Student: A tryptophan in a loop marks the site on this target, a bacterial DUF1801 domain-containing protein.

The target sequence is: MQTNPKVDEFMDELEHPLKEELQVVRRIILEANPKMTEDIKWGGPTFSYGKNMATLTVRTKKFVHLFFQEGASIKDNSGLLDGDAEHVRVARFHSMEEVEEKKDDLVAVVEEFVRMQEAE

The starting binder, 69 residues long, is: MKLSKEEKEEIAEIFEELLEKAKKQADNDDVEEKLEELQLQWEMADDDNVEEQLRIISDLLKVIKKYFQ

Predicted complex (target, then binder):
């Protein structure tokens, strides 16, 4: 797994009470599939394979906020992807314990996204 | 049927103003999250997708009504 220096610099400069949790979520996503890439878009780390999958947003300070622009299209049996909007879903993590509890669910979401992109 | 450049810029300015106001309020996490999510949707929406732009504006007006009377 290789990180993008642009995202590394963003995270190094970031002031966020859950910075360590943000980094663990970032690592989970990148390690879930080596084809995932990252960049800074829309003010935060954005993860992609073919299309953008999700953005870690950093304005909200009380939890890790992972925004899935087309999250409704990703099959998710766990409830990790929250919301009832037509397209958008979010995942929220309030602590390191919650990140670890939801890790396998997040890996499954990443793998499903990659599978969808490869089937296109 | 496209929104003008001026109209899109005005909506973007409204998002930033409301986020600044929400940031200064106690117990503001719910409204700040909602505003950030709508702002991202606005930034991501294609300029040609007027239906999506109007939906985002409608949702923004609901947030304003609920939290910023």
């Amino acid at each position: 797994m290789q990180t993008n220096p642009k995202v590394d610099e963003f995270m190094d400069e970031l002031e966020h009470p859950l910075k360590e949790e943000l980094q663990v979520v970032r690592r989970i996503i990148l390690e879930a599939n080596p084809k995932m890439t990252e960049d800074i878009k829309w003010g935060g780390p954005t993860f992609s394979y073919g299309k953008n999958m999700a953005t870690l947003t950093v304005r909200t300070k009380k939890f890790v906020h992972l925004f899935f622009q087309e999250g409704a299209s990703i099959k998710d049996n766990s409830g990790l992807l929250d919301g009832d909007a037509e397209h958008v879903r979010v995942a929220r993590f309030h602590s390191m314990e919650e990140v670890e509890e939801k890790k396998d669910d997040l890996v499954a979401v990443v793998e499903e996204f990659v599978r969808m992109q490869e089937a296109e | 049927m496209k929104l003008s450049k001026e109209e899109k810029e005005e909506i973007a300015e409204i998002f930033e103003e409301l986020l600044e106001k929400a940031k200064k309020q106690a117990d503001n996490d719910d409204v700040e999250e909602k505003l950030e999510e709508l702002q991202l949707q606005w930034e991501m929406a294609d300029d040609d997708n007027v239906e999506e732009q109007l939906r985002i504006i409608s949702d923004l007006l609901k947030v304003i009504k609920k939290y910023f009377q």

How do they meet?

Tutor: All structures and outcomes here are computed, and none is measured. The binder's second helix lies across the target's Trp42 and its strand residues His65 and Phe67. Binder acids pair with target Arg59, Lys62 and Arg92. Each trial edits the incumbent, the best design so far.

Student: What is the expected affinity change for Glu36Thr?

Tutor: None to speak of. In the second helix, Glu36 hydrogen-bonds to target Thr57 and Thr60, whereas the shorter threonine only rests against target Arg59. Binder Glu33 also loses its bond to target His65. These bonds seem to add little net benefit, and the incumbent stays.

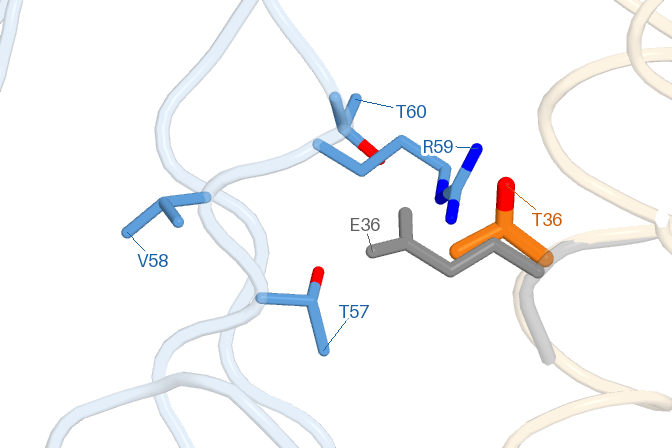
Glu36Thr beside target Thr57, Arg59 and Thr60, with the old side chain gray, the new one orange and target residues blue. Here and below, any dashes link polar atoms that lie close in one sampled model; the description keeps to bonds found in a majority of the models.

Student: Is Lys23Glu predicted to weaken or strengthen binding?

Tutor: To strengthen it. Lys23, in the first helix, has no lasting contact, but glutamate forms a salt bridge with target Arg59. Binder Glu36 also gains a bond to the backbone of target Thr60. Placing negative charge near the arginine plausibly explains the gain, and the edit is carried forward.

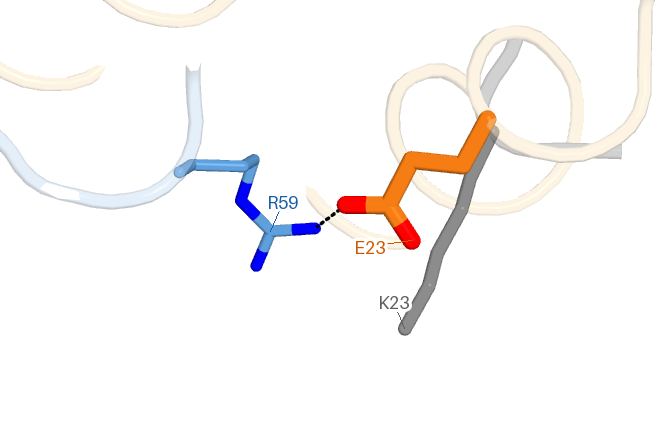
Lys23Glu beside target Arg59.

Student: Should Glu16Tyr + Leu19Asn + Leu40Phe + Glu43Tyr make the binder stickier?

Tutor: No, far less sticky in the prediction, with no reliable placement on the target. In the incumbent, Glu16 and Leu19 meet target Arg59, Leu40 lies on target Phe67, and Glu43 grazes target Trp42. Lost charge pairing or aromatic crowding could be responsible, but the edits cannot be separated.

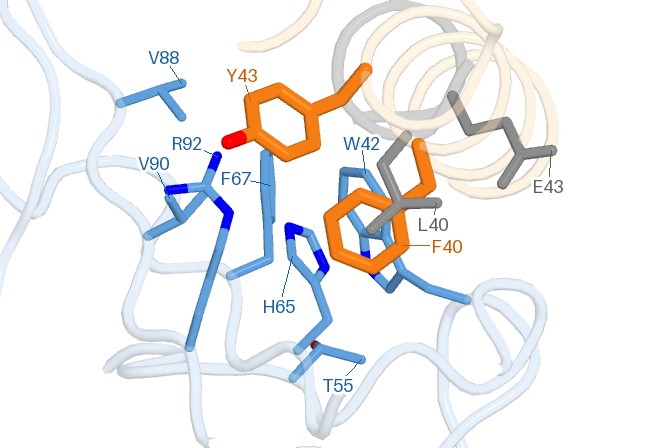
Leu40Phe + Glu43Tyr near target Trp42 and Phe67.

Student: Which predicted label fits Leu19Phe + Glu37Ile + Gln41Glu: beneficial, detrimental or neutral?

Tutor: Beneficial, and this becomes the incumbent. Phe19 keeps the contact with target Arg59, and Glu41 those with target Phe67 and Val88. Ile37 gives up a hydrogen bond to target His65 but still lies against it, Phe67 and Val90. That largely nonpolar patch may prefer isoleucine to a charge, though no edit earns sole credit. The gain comes despite binder Glu23 losing its salt bridge.

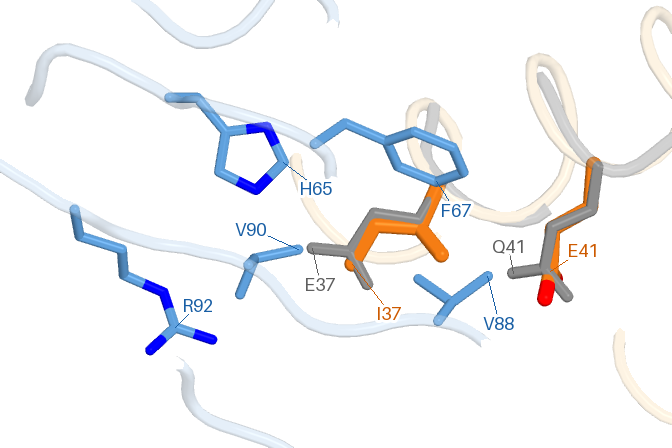
Glu37Ile + Gln41Glu near target His65, Phe67, Val88 and Val90.

Student: How is Gln39Lys expected to change affinity?

Tutor: Hardly at all. Gln39, in the second helix, only brushes target Arg59, and lysine finds no lasting partner. There is apparently little to lose here, and the incumbent stays.

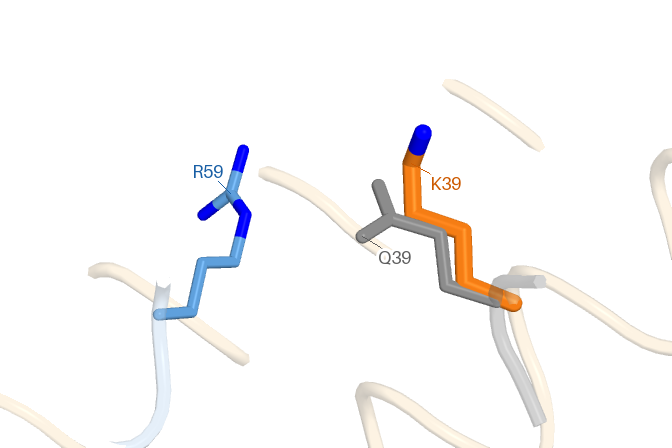
Gln39Lys beside target Arg59.

Student: Does Glu16His + Glu33Gln + Ile37Asn weaken or strengthen predicted binding?

Tutor: It weakens it greatly, leaving no trustworthy bound arrangement. The edits remove the acids that pair with target Arg59 and Arg92, and put a polar amide where Ile37 covers target Phe67 and Val90. Any of these could matter.

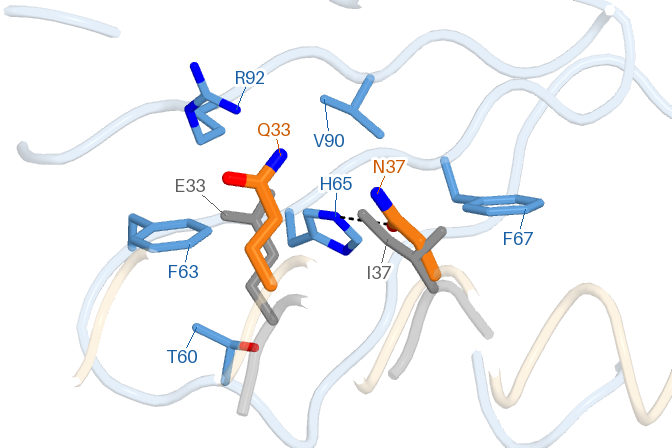
Glu33Gln + Ile37Asn near target His65, Phe67, Val90 and Arg92.

Student: Is Glu16Asp + Phe19Gln + Glu33Pro + Glu43Lys modelled as stickier?

Tutor: No, much less sticky. Asp16 loses the salt bridge to target Arg59, although Gln19 still meets that arginine and Lys43 settles against target Trp42. Pro33 touches only target Phe63, giving up glutamate's bonds to His65 and Arg92. Proline may also disturb the helix, but the blame cannot be divided.

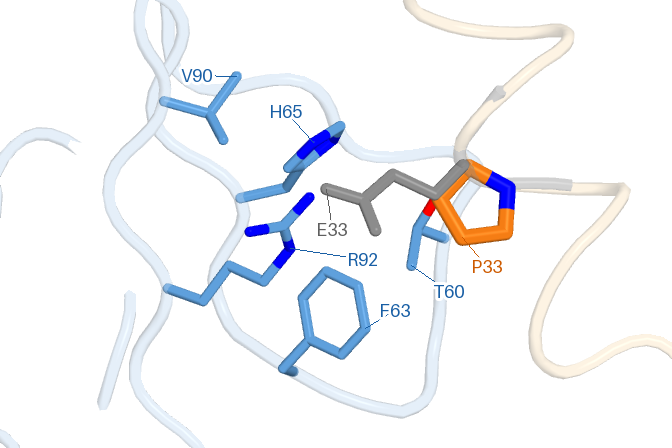
Glu33Pro near target Phe63, His65 and Arg92.

Student: Is Phe19Leu + Met44Asn + Asp47Pro predicted to be beneficial, detrimental or neutral?

Tutor: Detrimental. Leu19 still meets target Arg59, and loop position 47 has no lasting contact either way. Asn44 keeps methionine's contacts with target Trp42 and Gln69 but misses Phe67, which binder Ile37 also leaves. Poorer cover of that ring is one possible cause.

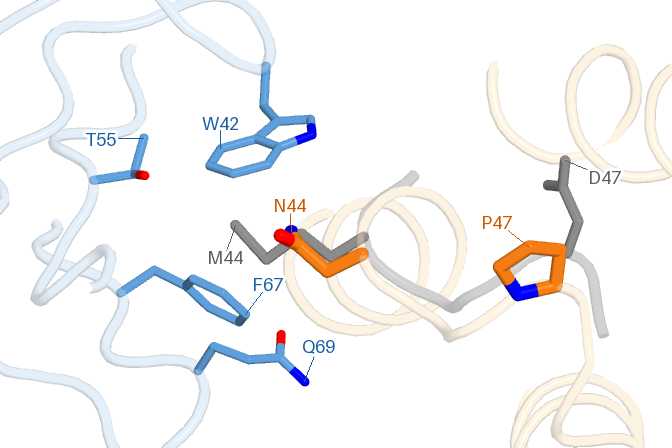
Met44Asn + Asp47Pro near target Trp42, Phe67 and Gln69.

Student: What affinity change is expected from Phe19Asp + Ile37Val + Glu41Thr?

Tutor: A large decrease. Asp19 gains a salt bridge to target Arg59 while binder Glu16 loses its own. Val37 keeps target Phe67 but loses His65 and Val90, and Thr41 scarcely reaches target Phe67 and Val88. The shorter side chains may leave the strands underpacked.

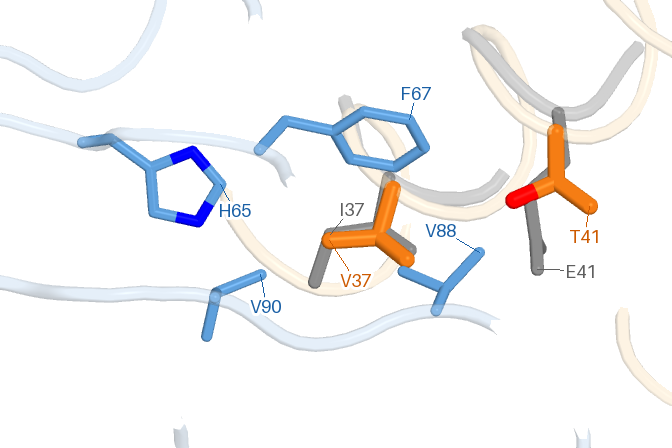
Ile37Val + Glu41Thr near target His65, Phe67, Val88 and Val90.

Student: Should Glu33Met weaken or strengthen binding?

Tutor: It sharply weakens predicted binding, and no dependable complex emerges. Glu33 hydrogen-bonds to target His65 and forms a salt bridge with Arg92. Methionine has similar length but cannot replace those bonds. This lone edit suggests that the carboxylate matters, and it may help explain the earlier losses involving position 33.

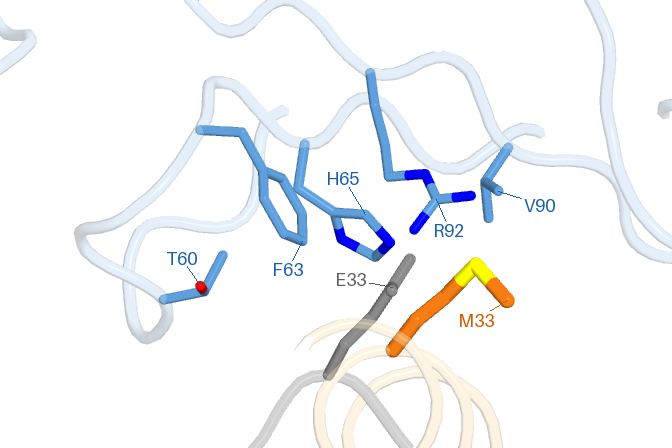
Glu33Met near target Phe63, His65 and Arg92.

Student: Does Glu16Val + Glu32Tyr + Glu33Asp make for a stickier binder?

Tutor: No, the prediction is far less sticky, without a convincing position on the target. Valine cannot keep Glu16's salt bridge to target Arg59, while Glu32 only skims target Arg59 and Thr60. Asp33 retains the charge but may be too short for target His65 and Arg92, although its companion edits cloud that inference.

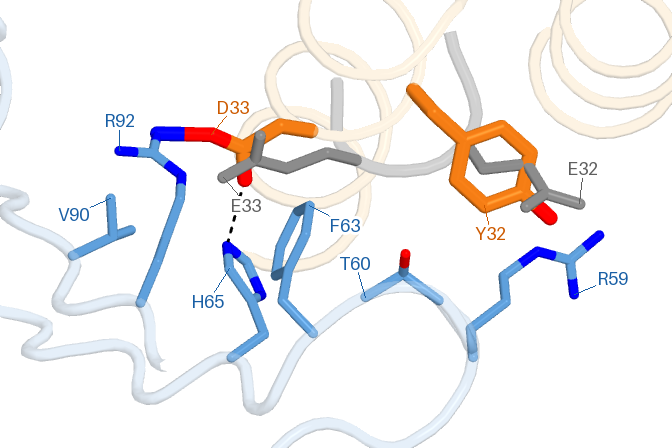
Glu32Tyr + Glu33Asp near target Arg59, His65 and Arg92.

Student: Which label do the predictions give Glu6Lys?

Tutor: Neutral. Neither residue, early in the first helix, holds a contact with the target, which probably explains why the charge reversal is tolerated. The incumbent stays.

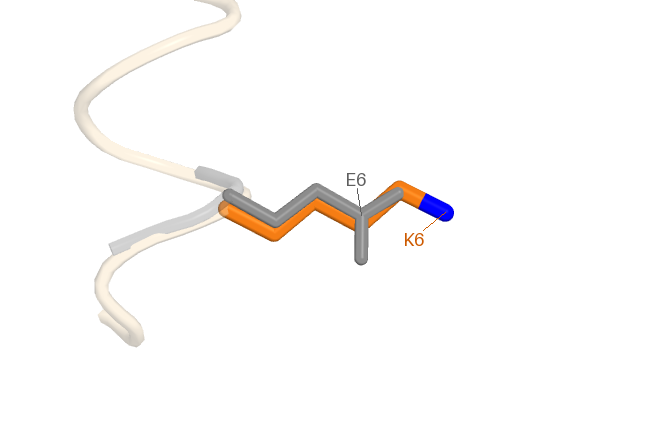
Glu6Lys, with no target residue close enough to draw.

Student: What is the expected affinity change for Glu36Met + Leu40Ile + Glu43Asp + Ile56Val?

Tutor: A large increase, making this the incumbent. The binder shifts, and Met36 trades glutamate's hydrogen bonds to the target's Thr57 to Thr60 stretch for packing against Thr57 and Phe67. Ile40 leaves target Thr55 and Thr57, keeps Phe67, and adds Trp42, Gln69 and Val88. Asp43 hydrogen-bonds to target Trp42, which glutamate only grazed. Position 56, in the third helix, stays out of contact, and binder Glu16 loses its salt bridge. A snugger fit around the two aromatic rings is a reasonable explanation, but credit belongs to the whole set.

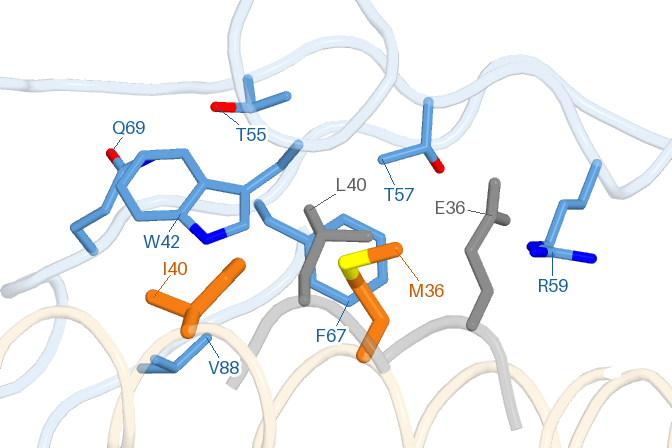
Glu36Met + Leu40Ile near target Trp42, Thr57, Phe67 and Val88.

Student: Does Ala26Pro weaken or strengthen modelled binding?

Tutor: Neither; it holds steady. This binder loop position has no lasting contact before or after, and loops often accommodate proline. Binder Asp29 picks up target Phe63, but the incumbent stays.

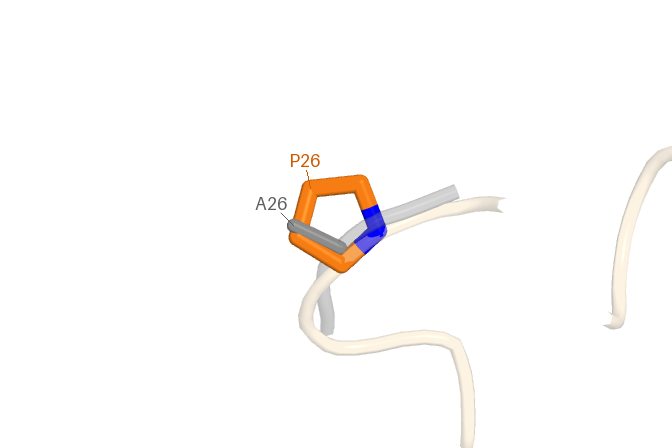
Ala26Pro, with no target residue close enough to draw.

Student: Is Ile11Val expected to make the binder stickier?

Tutor: No, less sticky. Neither side chain engages the target, yet binder Phe19 loses its packing on target Arg59, and binder Asp29 on target Lys62. The effect looks indirect, perhaps through altered seating of the first helix.

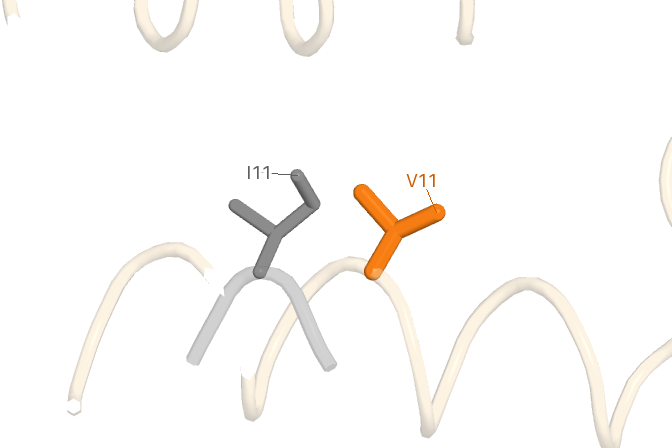
Ile11Val, with the old binder laid onto the new pose and no target residue close enough to draw.

Student: Beneficial, detrimental or neutral: what is predicted for Glu32Ser + Met36Lys + Glu52Asp?

Tutor: Strongly detrimental, with no credible docking. In the incumbent, Glu32 lies against target Arg59, Met36 against target Thr57 and Phe67, and Glu52 hydrogen-bonds to target His87. Lysine would put positive charge by a nonpolar ring and near Arg59, a plausible penalty, though it is not tried alone.

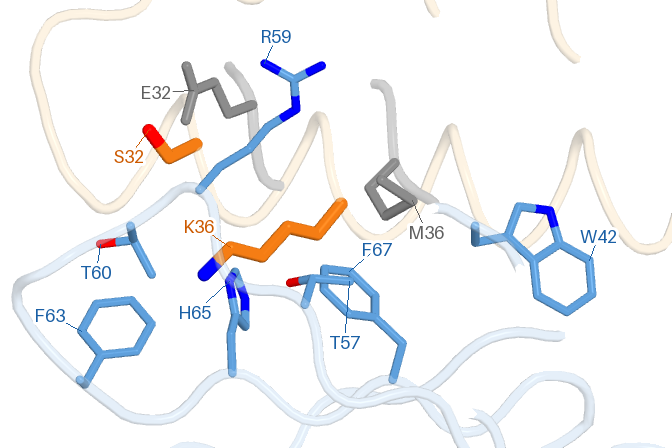
Glu32Ser + Met36Lys laid onto the earlier design's pose, near target Thr57, Arg59 and Phe67.

Student: How should Glu32Leu change affinity?

Tutor: No real change is predicted. Leucine rests against target Arg59 as glutamate does, suggesting that this contact needs no charge. Binder Asp29 loses its bond to target Thr60 and gains contact with Phe63. The incumbent stays.

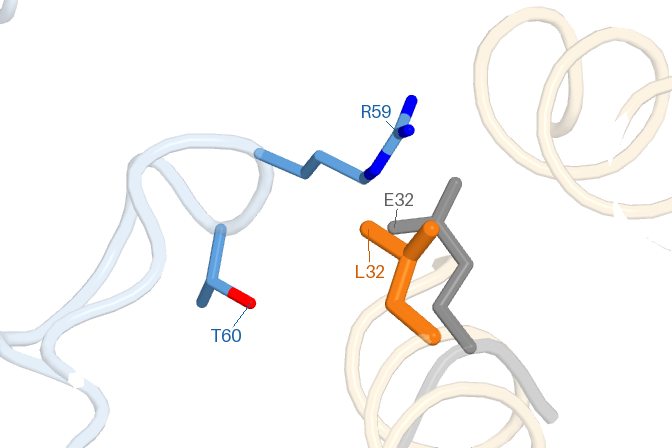
Glu32Leu beside target Arg59 and Thr60.

Student: Is Tyr67Asp predicted to weaken or strengthen binding?

Tutor: To weaken it. The binder's position 67, in the third helix, has no lasting target contact either way. Still, binder Phe19 and Glu32 lose target Arg59, and binder Asp29 stops packing against target Lys62. Tyrosine may support the helical bundle, but the contacts do not establish why.

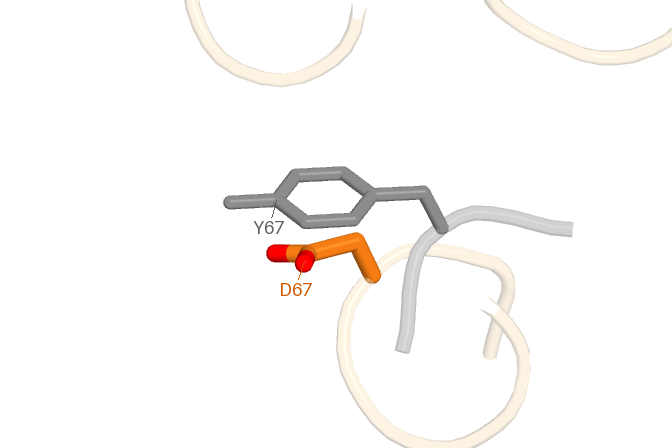
Tyr67Asp, with no target residue close enough to draw.

Student: Which design is best overall?

Tutor: The one carrying Leu19Phe + Lys23Glu + Glu36Met + Glu37Ile + Leu40Ile + Gln41Glu + Glu43Asp + Ile56Val. It is predicted to bind far better than the start, with a confidently modelled interface.

Its sequence is: MKLSKEEKEEIAEIFEELFEKAEKQADNDDVEEKLMILQIEWDMADDDNVEEQLRVISDLLKVIKKYFQ

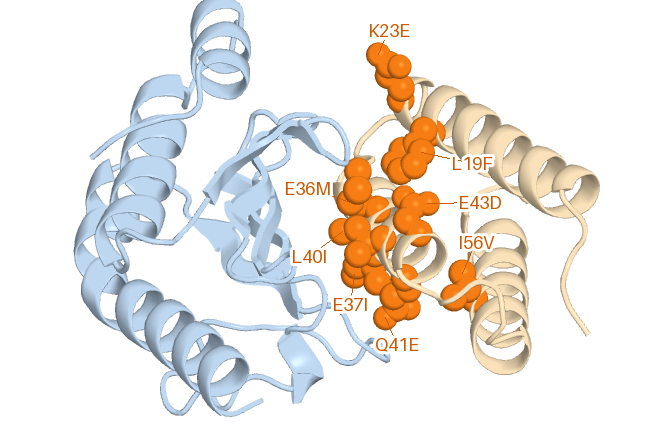
The whole final complex, with the target pale blue, the binder pale orange and side chains that differ from the start as orange spheres.

Student: So what does this target want from a binder?

Tutor: The predictions favor a helix with nonpolar side chains at 36, 37, 40 and 44, covering target Trp42, Phe67, Val88 and Val90, though that evidence comes from combined edits. The clearest single requirement is binder Glu33, reaching target His65 and Arg92.

Around that center, the favored design has Asp43 bonding to target Trp42, Glu41 to the target backbone from Glu86 to Val88, and Glu52 to target His87. Binder Asp27 and Asp29 pair with target Lys62, and Phe19 lies against target Arg59. Glutamate is favored over lysine at 23, although its salt bridge does not persist.

The predictions discourage replacing Glu33 and, less certainly, putting lysine at 36 or shorter side chains at 37, 41 and 44. Binder positions 6, 26, 32 and 39 tolerate the single edits tried, but Ile11 and Tyr67 are best kept even though they lie away from the interface.